User: The target is a Bacteroides glycosyltransferase family 2 protein, possibly just one domain of it, and the binder is an antibody Fv.

Target: MNVPKLSVIIPFYNASQFLRRSLDSVMKQTFKDIEVILVNDGSTDNSQDIAAEYLDSSLFVMLINVKRGGGE

Starting design: VH: EVQLLESGGGLVQPGGSLRLSCAVSGITFSTSYINWVRQAPGKGLEWIGIILNRYRILYATWAKGRFTISRDNSKNTVYLQMNSLRAEDTAVYYCARIDVRGSPGNYFDLWGQGTLVTVSS VL: DIQMTQSPSSVSASVGDRVTITCQSSPSISNNSVSWYQQKPGKAPKLLIYEASKLQSGVPSRFSGSGSGTDFTLTISSLQPEDFATYYCGGIENLSLRSTFGGGTKVEIK

Predicted starting complex, target first:
């Protein structure tokens, strides 16, 4: 299994107003061999579209957690 | 538009190795989580594994150790390396995607046409 | 790991019949994790239904999906000649993306 030295988990929910700034800051990090796991906690705004812009970089992966959107 | 095309299938001897390719056309490669799924003749669909990025690769328990998935972003291609092949690995091998930018939820919205692997003496 | 138990394994039916195919998951799963696929001989599977009940673009309205929790159903309200095929349910874990398929249901002409 290919494992980075550091995995950073960033959950987000309806974060359209600040998510881009946060992810831009992560993109500017100088550390190597990290991955960033974006967890969409059931956003209903355009947060998912903003997060998807960063997936062209091999740094990010996005997962969807539907439990928040489902109410429990 | 966006298409998946498998290649590299063929006849291989038991104990041999083969590498399959899944070429992803279009600009959506980075948002396409590519899965390998196989189907033995006359049988059902069997999930092999998924690659999200170079660090996130998940395998079916039976495939772990013999099958390796990798991706080359410069070629928009995902690979399936199969080692120690057996007769029961004879199947059509499909790649299928989960589009992370699609509607909420997870499903295989796009499939390749498949490539046949035959493991025989 | 999700297990998807699909039934029946085959259905012999006539054009115009209502056909019902079921899948049971173990454990219970979100509707967002459930999808249905059609496969004709020699062809790749094709997505019919996603999120348990949403119809994929281009799929005829005679196909519908329903269910929640552990029990999911694909219904063909009036079988057409082009619907003779094998159908699979699929389950995809939301966070890991580990996936499984039901065993398939072959719909044959009577």

How does this design sit?

Reply: Every structure and outcome here is a computational prediction, not a measurement. Numbering runs sequentially along each chain.

The heavy-chain loops cover the target's Val61 and Met62, reach its helix at Gln48, Ala52 and Leu55, and form a salt bridge with its Glu35. The light-chain loops lie along target Leu63, Asn65 and Val66.

User: Heavy-chain Tyr33 packs against target Val61 and hydrogen-bonds to the Met62 backbone, while light-chain Leu95 rests on target Asn65. Tell me what heavy-chain Y33I with light-chain L95V does to affinity.

Reply: It lowers predicted affinity sharply, leaving no reliable pose. Isoleucine lacks tyrosine's hydroxyl and valine is shorter than leucine, so either could be responsible.

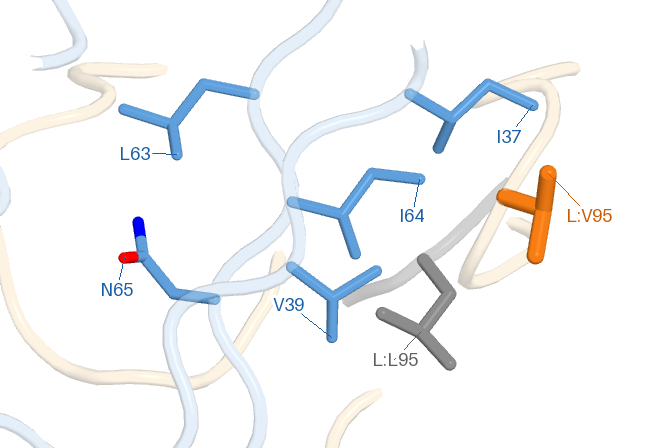
Light-chain L95V near target Leu63 and Asn65, with the old side chain gray, the new one orange and target residues blue. The close-ups each come from a single predicted structure, whose polar contacts are dashed; the text goes by what most predictions agree on, which may be fewer bonds.

User: Heavy-chain Leu52 touches target Val61, and heavy-chain Arg56 pairs with target Glu35 and touches Ile37. How does L52F/R56K look for binding?

Reply: Unremarkable, with predicted binding about the same, so the starting design stays. The pose shifts: Phe52 meets target Met62, while Lys56 touches target Val61 and keeps the salt bridge. Gains and losses elsewhere may cancel out.

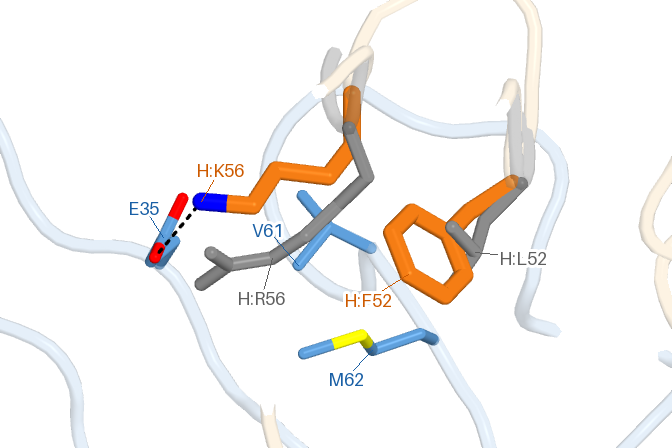
Heavy-chain L52F/R56K with target Glu35, Val61 and Met62.

User: Light-chain Glu93 has no stable contact with the target. Is the E93D variant predicted to bind more strongly?

Reply: No, it appears to bind more weakly, and its placement is uncertain. The contacts don't explain why.

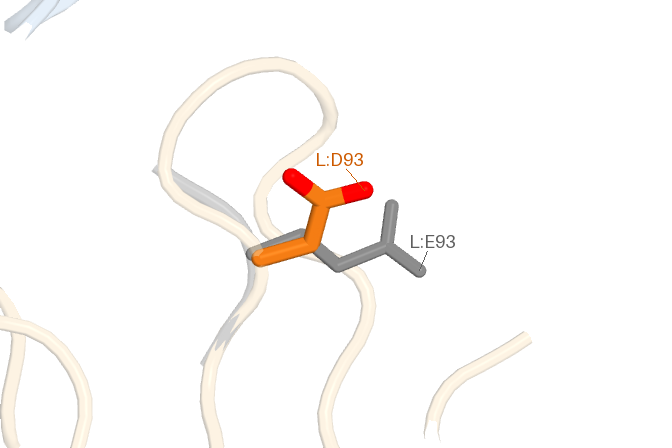
Light-chain E93D, with no target residue close enough to draw.

User: Heavy-chain Asn53 only grazes target Glu35, Ser58, Phe60 and Val61. Identify the impact of N53S on binding strength.

Reply: Predicted strength increases, making this the best design so far. Ser53 just brushes target Glu35 and Val61, and heavy-chain Tyr33 and Arg56 each lose some packing, so the gain has no evident structural cause.

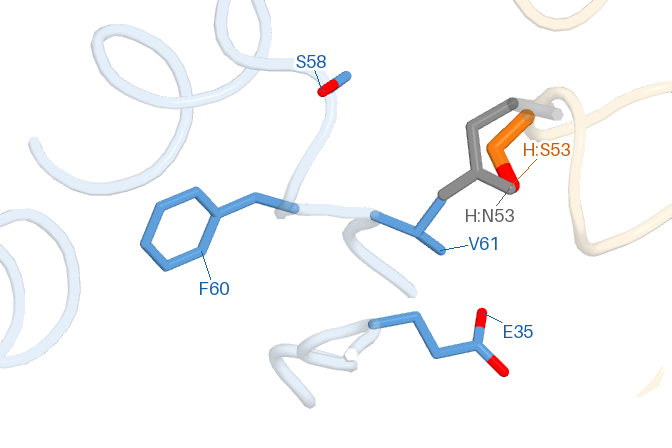
Heavy-chain N53S beside target Glu35, Ser58, Phe60 and Val61.

User: Light-chain Leu95 and Leu97 lie against target Asn65 and Leu63, respectively. L95F/L97V: good idea or bad idea?

Reply: Bad idea by the prediction; binding drops steeply and no pose is convincing. The ring may crowd the target, or valine may fall short of it.

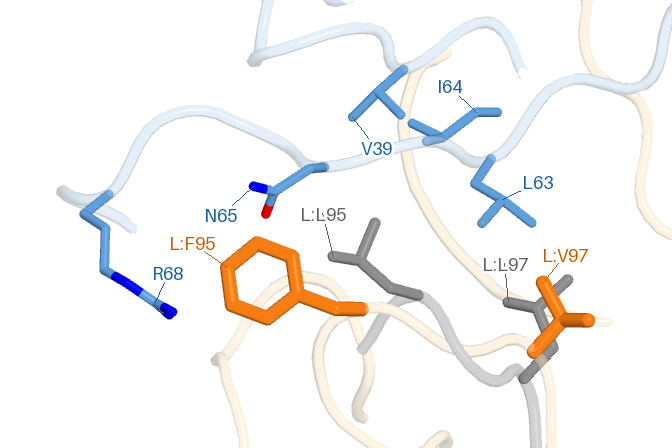
Light-chain L95F/L97V near target Leu63, Ile64 and Asn65.

User: Light-chain Asn94 nestles against target Asn65 and Val66, hydrogen-bonding to the former and to the latter's backbone. Rate N94V: helps, hurts, or neutral?

Reply: It hurts predicted binding and leaves the pose in doubt. Valine is similar in size but has no amide, so the hydrogen bonds probably matter.

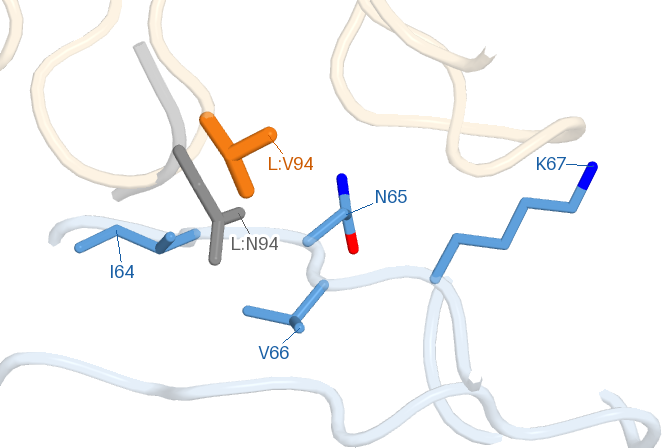
Light-chain N94V beside target Asn65 and Val66.

User: The backbone of heavy-chain Gly102 hydrogen-bonds to target Gln48, and heavy-chain Pro104 skims target Ile64 and Val66. What does G102R/P104H do to affinity?

Reply: It raises predicted affinity, and both edits join N53S in the best design so far. Arg102 hardly touches target Gln48, but His104 now hydrogen-bonds to it, which proline cannot do. Heavy-chain Val100 also gains packing against target Ile64. These contacts may help, though neither edit can be credited alone.

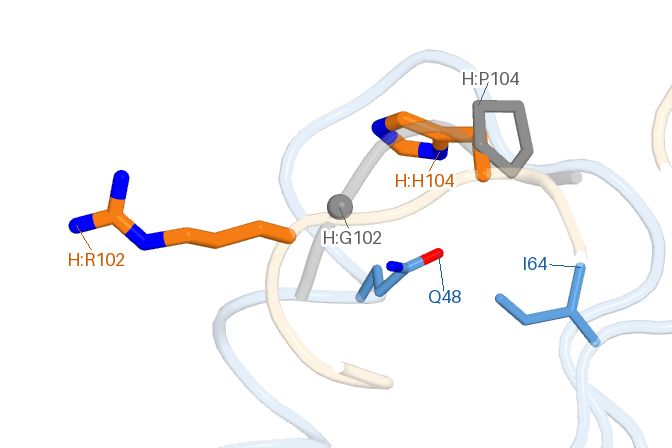
Heavy-chain G102R/P104H with target Gln48 and Ile64.

User: Heavy-chain Tyr55 lies across target Asn2, Val3, Pro4 and Glu35. How does Y55G look?

Reply: Very poor; modelled binding deteriorates greatly, with no dependable pose. Glycine removes a broad aromatic surface and may loosen the loop too.

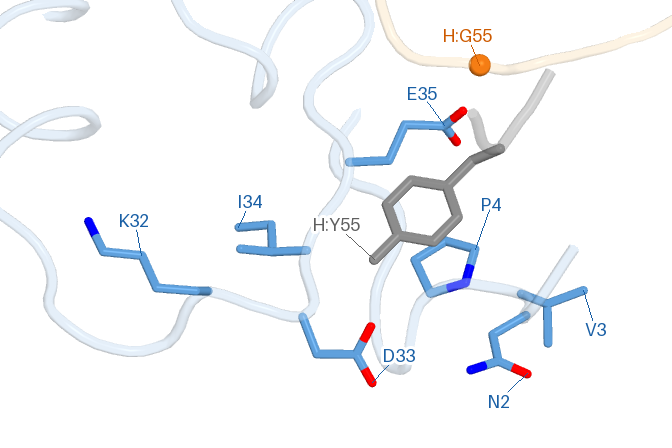
Heavy-chain Y55G near target Asn2, Val3, Pro4 and Glu35.

User: Heavy-chain Asn106 brushes target Ile64 and Val66, and light-chain Ile29 brushes target Glu72. Is heavy-chain N106I with light-chain I29F predicted to bind more strongly?

Reply: No, it appears to bind far more weakly and finds no clear placement. Such faint contacts explain little, though either edit could distort its loop.

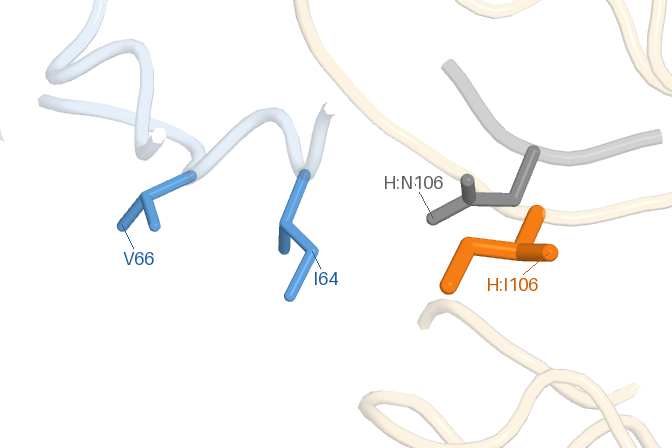
Heavy-chain N106I near target Ile64 and Val66.

User: Heavy-chain Gly105 makes only glancing contact with target Ile64 and Val66. What is the impact of G105R?

Reply: Computed binding strength decreases heavily, and the pose becomes unreliable. A long, charged side chain probably fits badly beside these hydrophobic residues, or the loop may need glycine's flexibility.

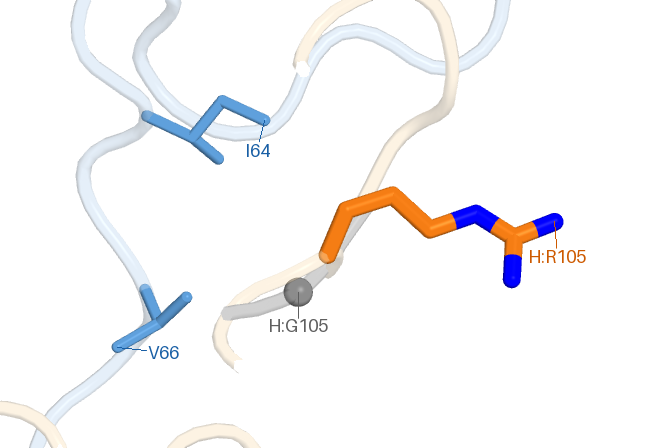
Heavy-chain G105R beside target Ile64 and Val66.

User: Heavy-chain Tyr55 covers the target's N-terminal stretch, Arg56 pairs with its Glu35, and His104 bonds to its Gln48. Light-chain Ser30 hydrogen-bonds to target Val66 and Glu72. Heavy-chain Y55K/R56M/H104Y with light-chain S30F: good idea or bad?

Reply: Bad, with a large predicted drop in binding and no trustworthy pose. The ring at 55 and the charge at 56 both disappear, but the four edits can't be disentangled.

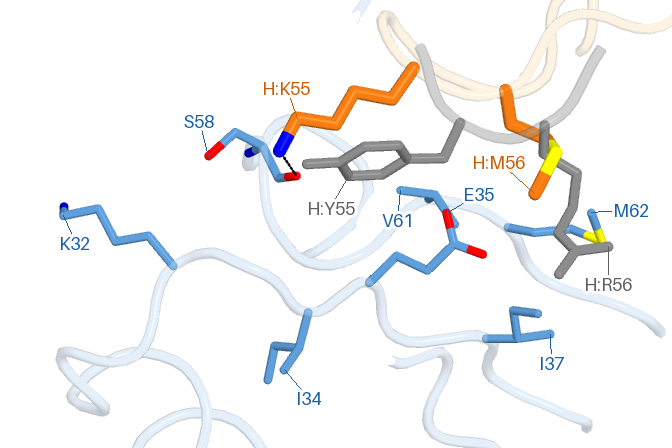
Heavy-chain Y55K/R56M near target Glu35, Ile37, Ser58 and Val61.

User: Heavy-chain Arg56 forms the salt bridge to target Glu35. Does R56P help, hurt, or make no difference?

Reply: It hurts badly in the prediction, which no longer settles on a pose. Proline removes the charge and constrains the backbone. The earlier lysine variant keeps the bridge and holds steady, suggesting that positive charge matters here.

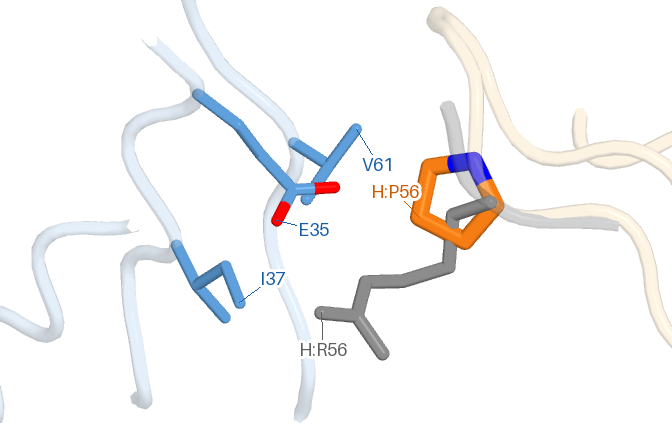
Heavy-chain R56P near target Glu35, Ile37 and Val61.

User: Heavy-chain Ser30 touches target Leu55 and hydrogen-bonds to Asp56. Heavy-chain Ser53 and Gly105 only graze the target, and light-chain Leu95 packs against target Leu63 and Asn65. Tell me what heavy-chain S30G/S53T/G105A with light-chain L95I does to affinity.

Reply: It lowers expected affinity greatly, and the placement is unresolved. Losing the hydroxyl at 30, crowding 105 or reshaping 95 could each contribute.

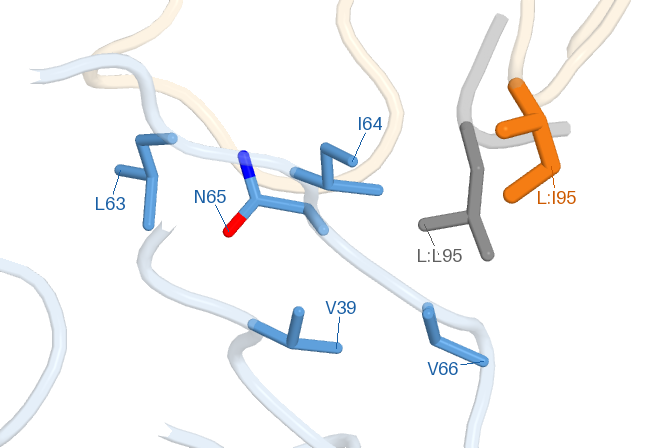
Light-chain L95I near target Leu63 and Asn65.

User: Heavy-chain Tyr33 holds target Met62, and heavy-chain His104 bonds to target Gln48. Light-chain Ile29 skims target Glu72, while light-chain Asn32 touches target Val66 and bonds to the Gly69 backbone. How does heavy-chain Y33M/H104N with light-chain I29K/N32Q look?

Reply: Poor; predicted binding falls a long way, without a credible pose. Methionine cannot replace tyrosine's hydroxyl, and the edits at 104 and 32 may misalign hydrogen bonds, but no single cause is isolated.

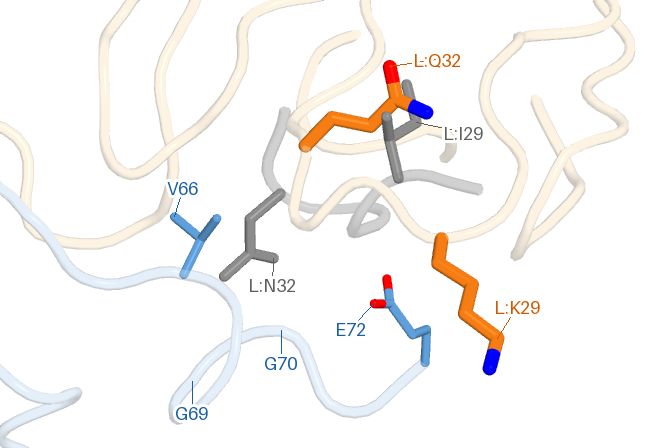
Light-chain I29K/N32Q near target Val66, Gly69 and Glu72.

User: Heavy-chain Ser53 brushes target Glu35 and Val61. Light-chain Ser30 bonds to target Val66 and Glu72, while light-chain Glu93 and Arg98 make no lasting contact. Is heavy-chain S53N with light-chain S30D/E93D/R98V predicted to bind more strongly?

Reply: Yes, it appears to, and all four edits enter the best design so far. The restored Asn53 now hydrogen-bonds to the backbone of target Ser58 and Phe60, a possible source of the gain. Asp30 only packs against target Val66, and Asp93 and Val98 still have no steady contact. Since E93D alone is unfavorable and N53S is favorable earlier, these effects seem to depend on context.

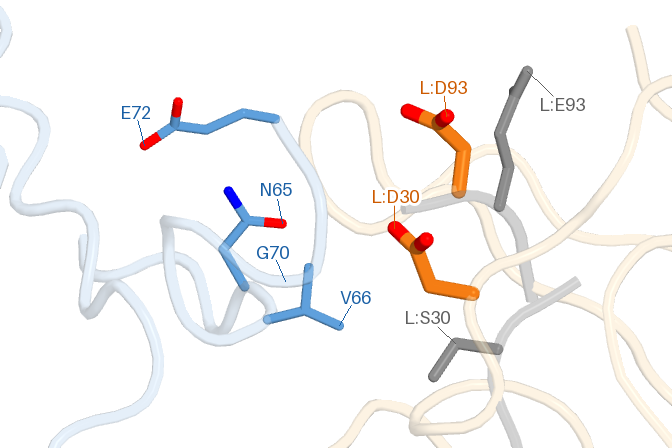
Light-chain S30D/E93D with target Asn65, Val66 and Glu72.

User: Heavy-chain Tyr33 packs against target Met62 and bonds to its backbone, and light-chain Leu95 rests on target Asn65. Identify the impact of heavy-chain Y33Q with light-chain L95P.

Reply: Predicted binding strength decreases sharply. Gln33 keeps the hydrogen bond but loses the packing, and Pro95 merely grazes target Leu63. That bond alone seems insufficient, although either edit could drive the loss.

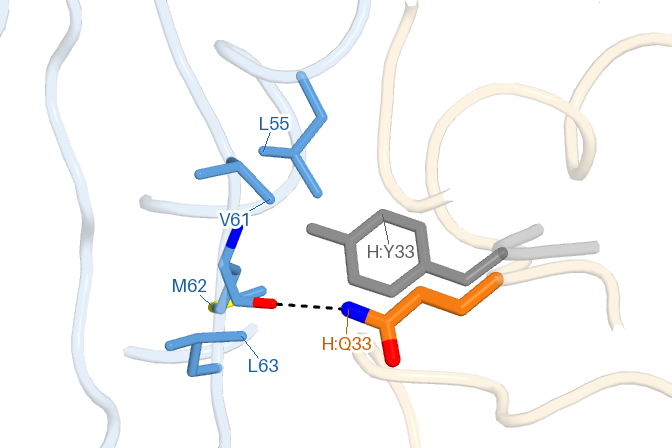
Heavy-chain Y33Q near target Val61, Met62 and Leu63.

User: Which design comes out best overall?

Reply: The one carrying heavy-chain G102R/P104H and light-chain S30D/E93D/R98V, with heavy-chain Asn53 back in place. It is predicted to bind far better than the start, with a confidently modelled interface.

Final design: VH: EVQLLESGGGLVQPGGSLRLSCAVSGITFSTSYINWVRQAPGKGLEWIGIILNRYRILYATWAKGRFTISRDNSKNTVYLQMNSLRAEDTAVYYCARIDVRRSHGNYFDLWGQGTLVTVSS VL: DIQMTQSPSSVSASVGDRVTITCQSSPSIDNNSVSWYQQKPGKAPKLLIYEASKLQSGVPSRFSGSGSGTDFTLTISSLQPEDFATYYCGGIDNLSLVSTFGGGTKVEIK

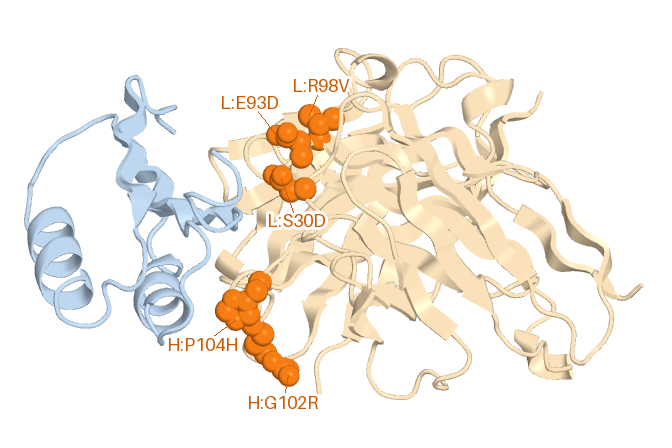
The final complex, with the target pale blue, the binder pale orange and side chains that differ from the start as orange spheres.

User: What does this target want from a binder?

Reply: The predictions favor packing and hydrogen bonds along the target's Val61 to Val66. Heavy-chain Tyr33 and light-chain Asn94 supply both, while heavy-chain Leu52 and Val100 and light-chain Leu95 and Leu97 add hydrophobic cover. The cases for Tyr33 and the light-chain leucines rest on combined edits.

They also favor an aromatic ring at heavy-chain 55 over target Asn2 and Pro4, and a positive charge at heavy-chain 56 facing target Glu35. On the target's helix, Gln48 takes hydrogen bonds from heavy-chain His104 and the nearby loop backbone, and Asp49 pairs with heavy-chain Arg101. Just beyond it, heavy-chain Ser30 bonds to target Asp56.

The edits they weigh against include stripping the ring from heavy-chain 55, putting proline at heavy-chain 56, replacing the light-chain 94 amide with a hydrophobic group, and adding bulk at heavy-chain Gly105.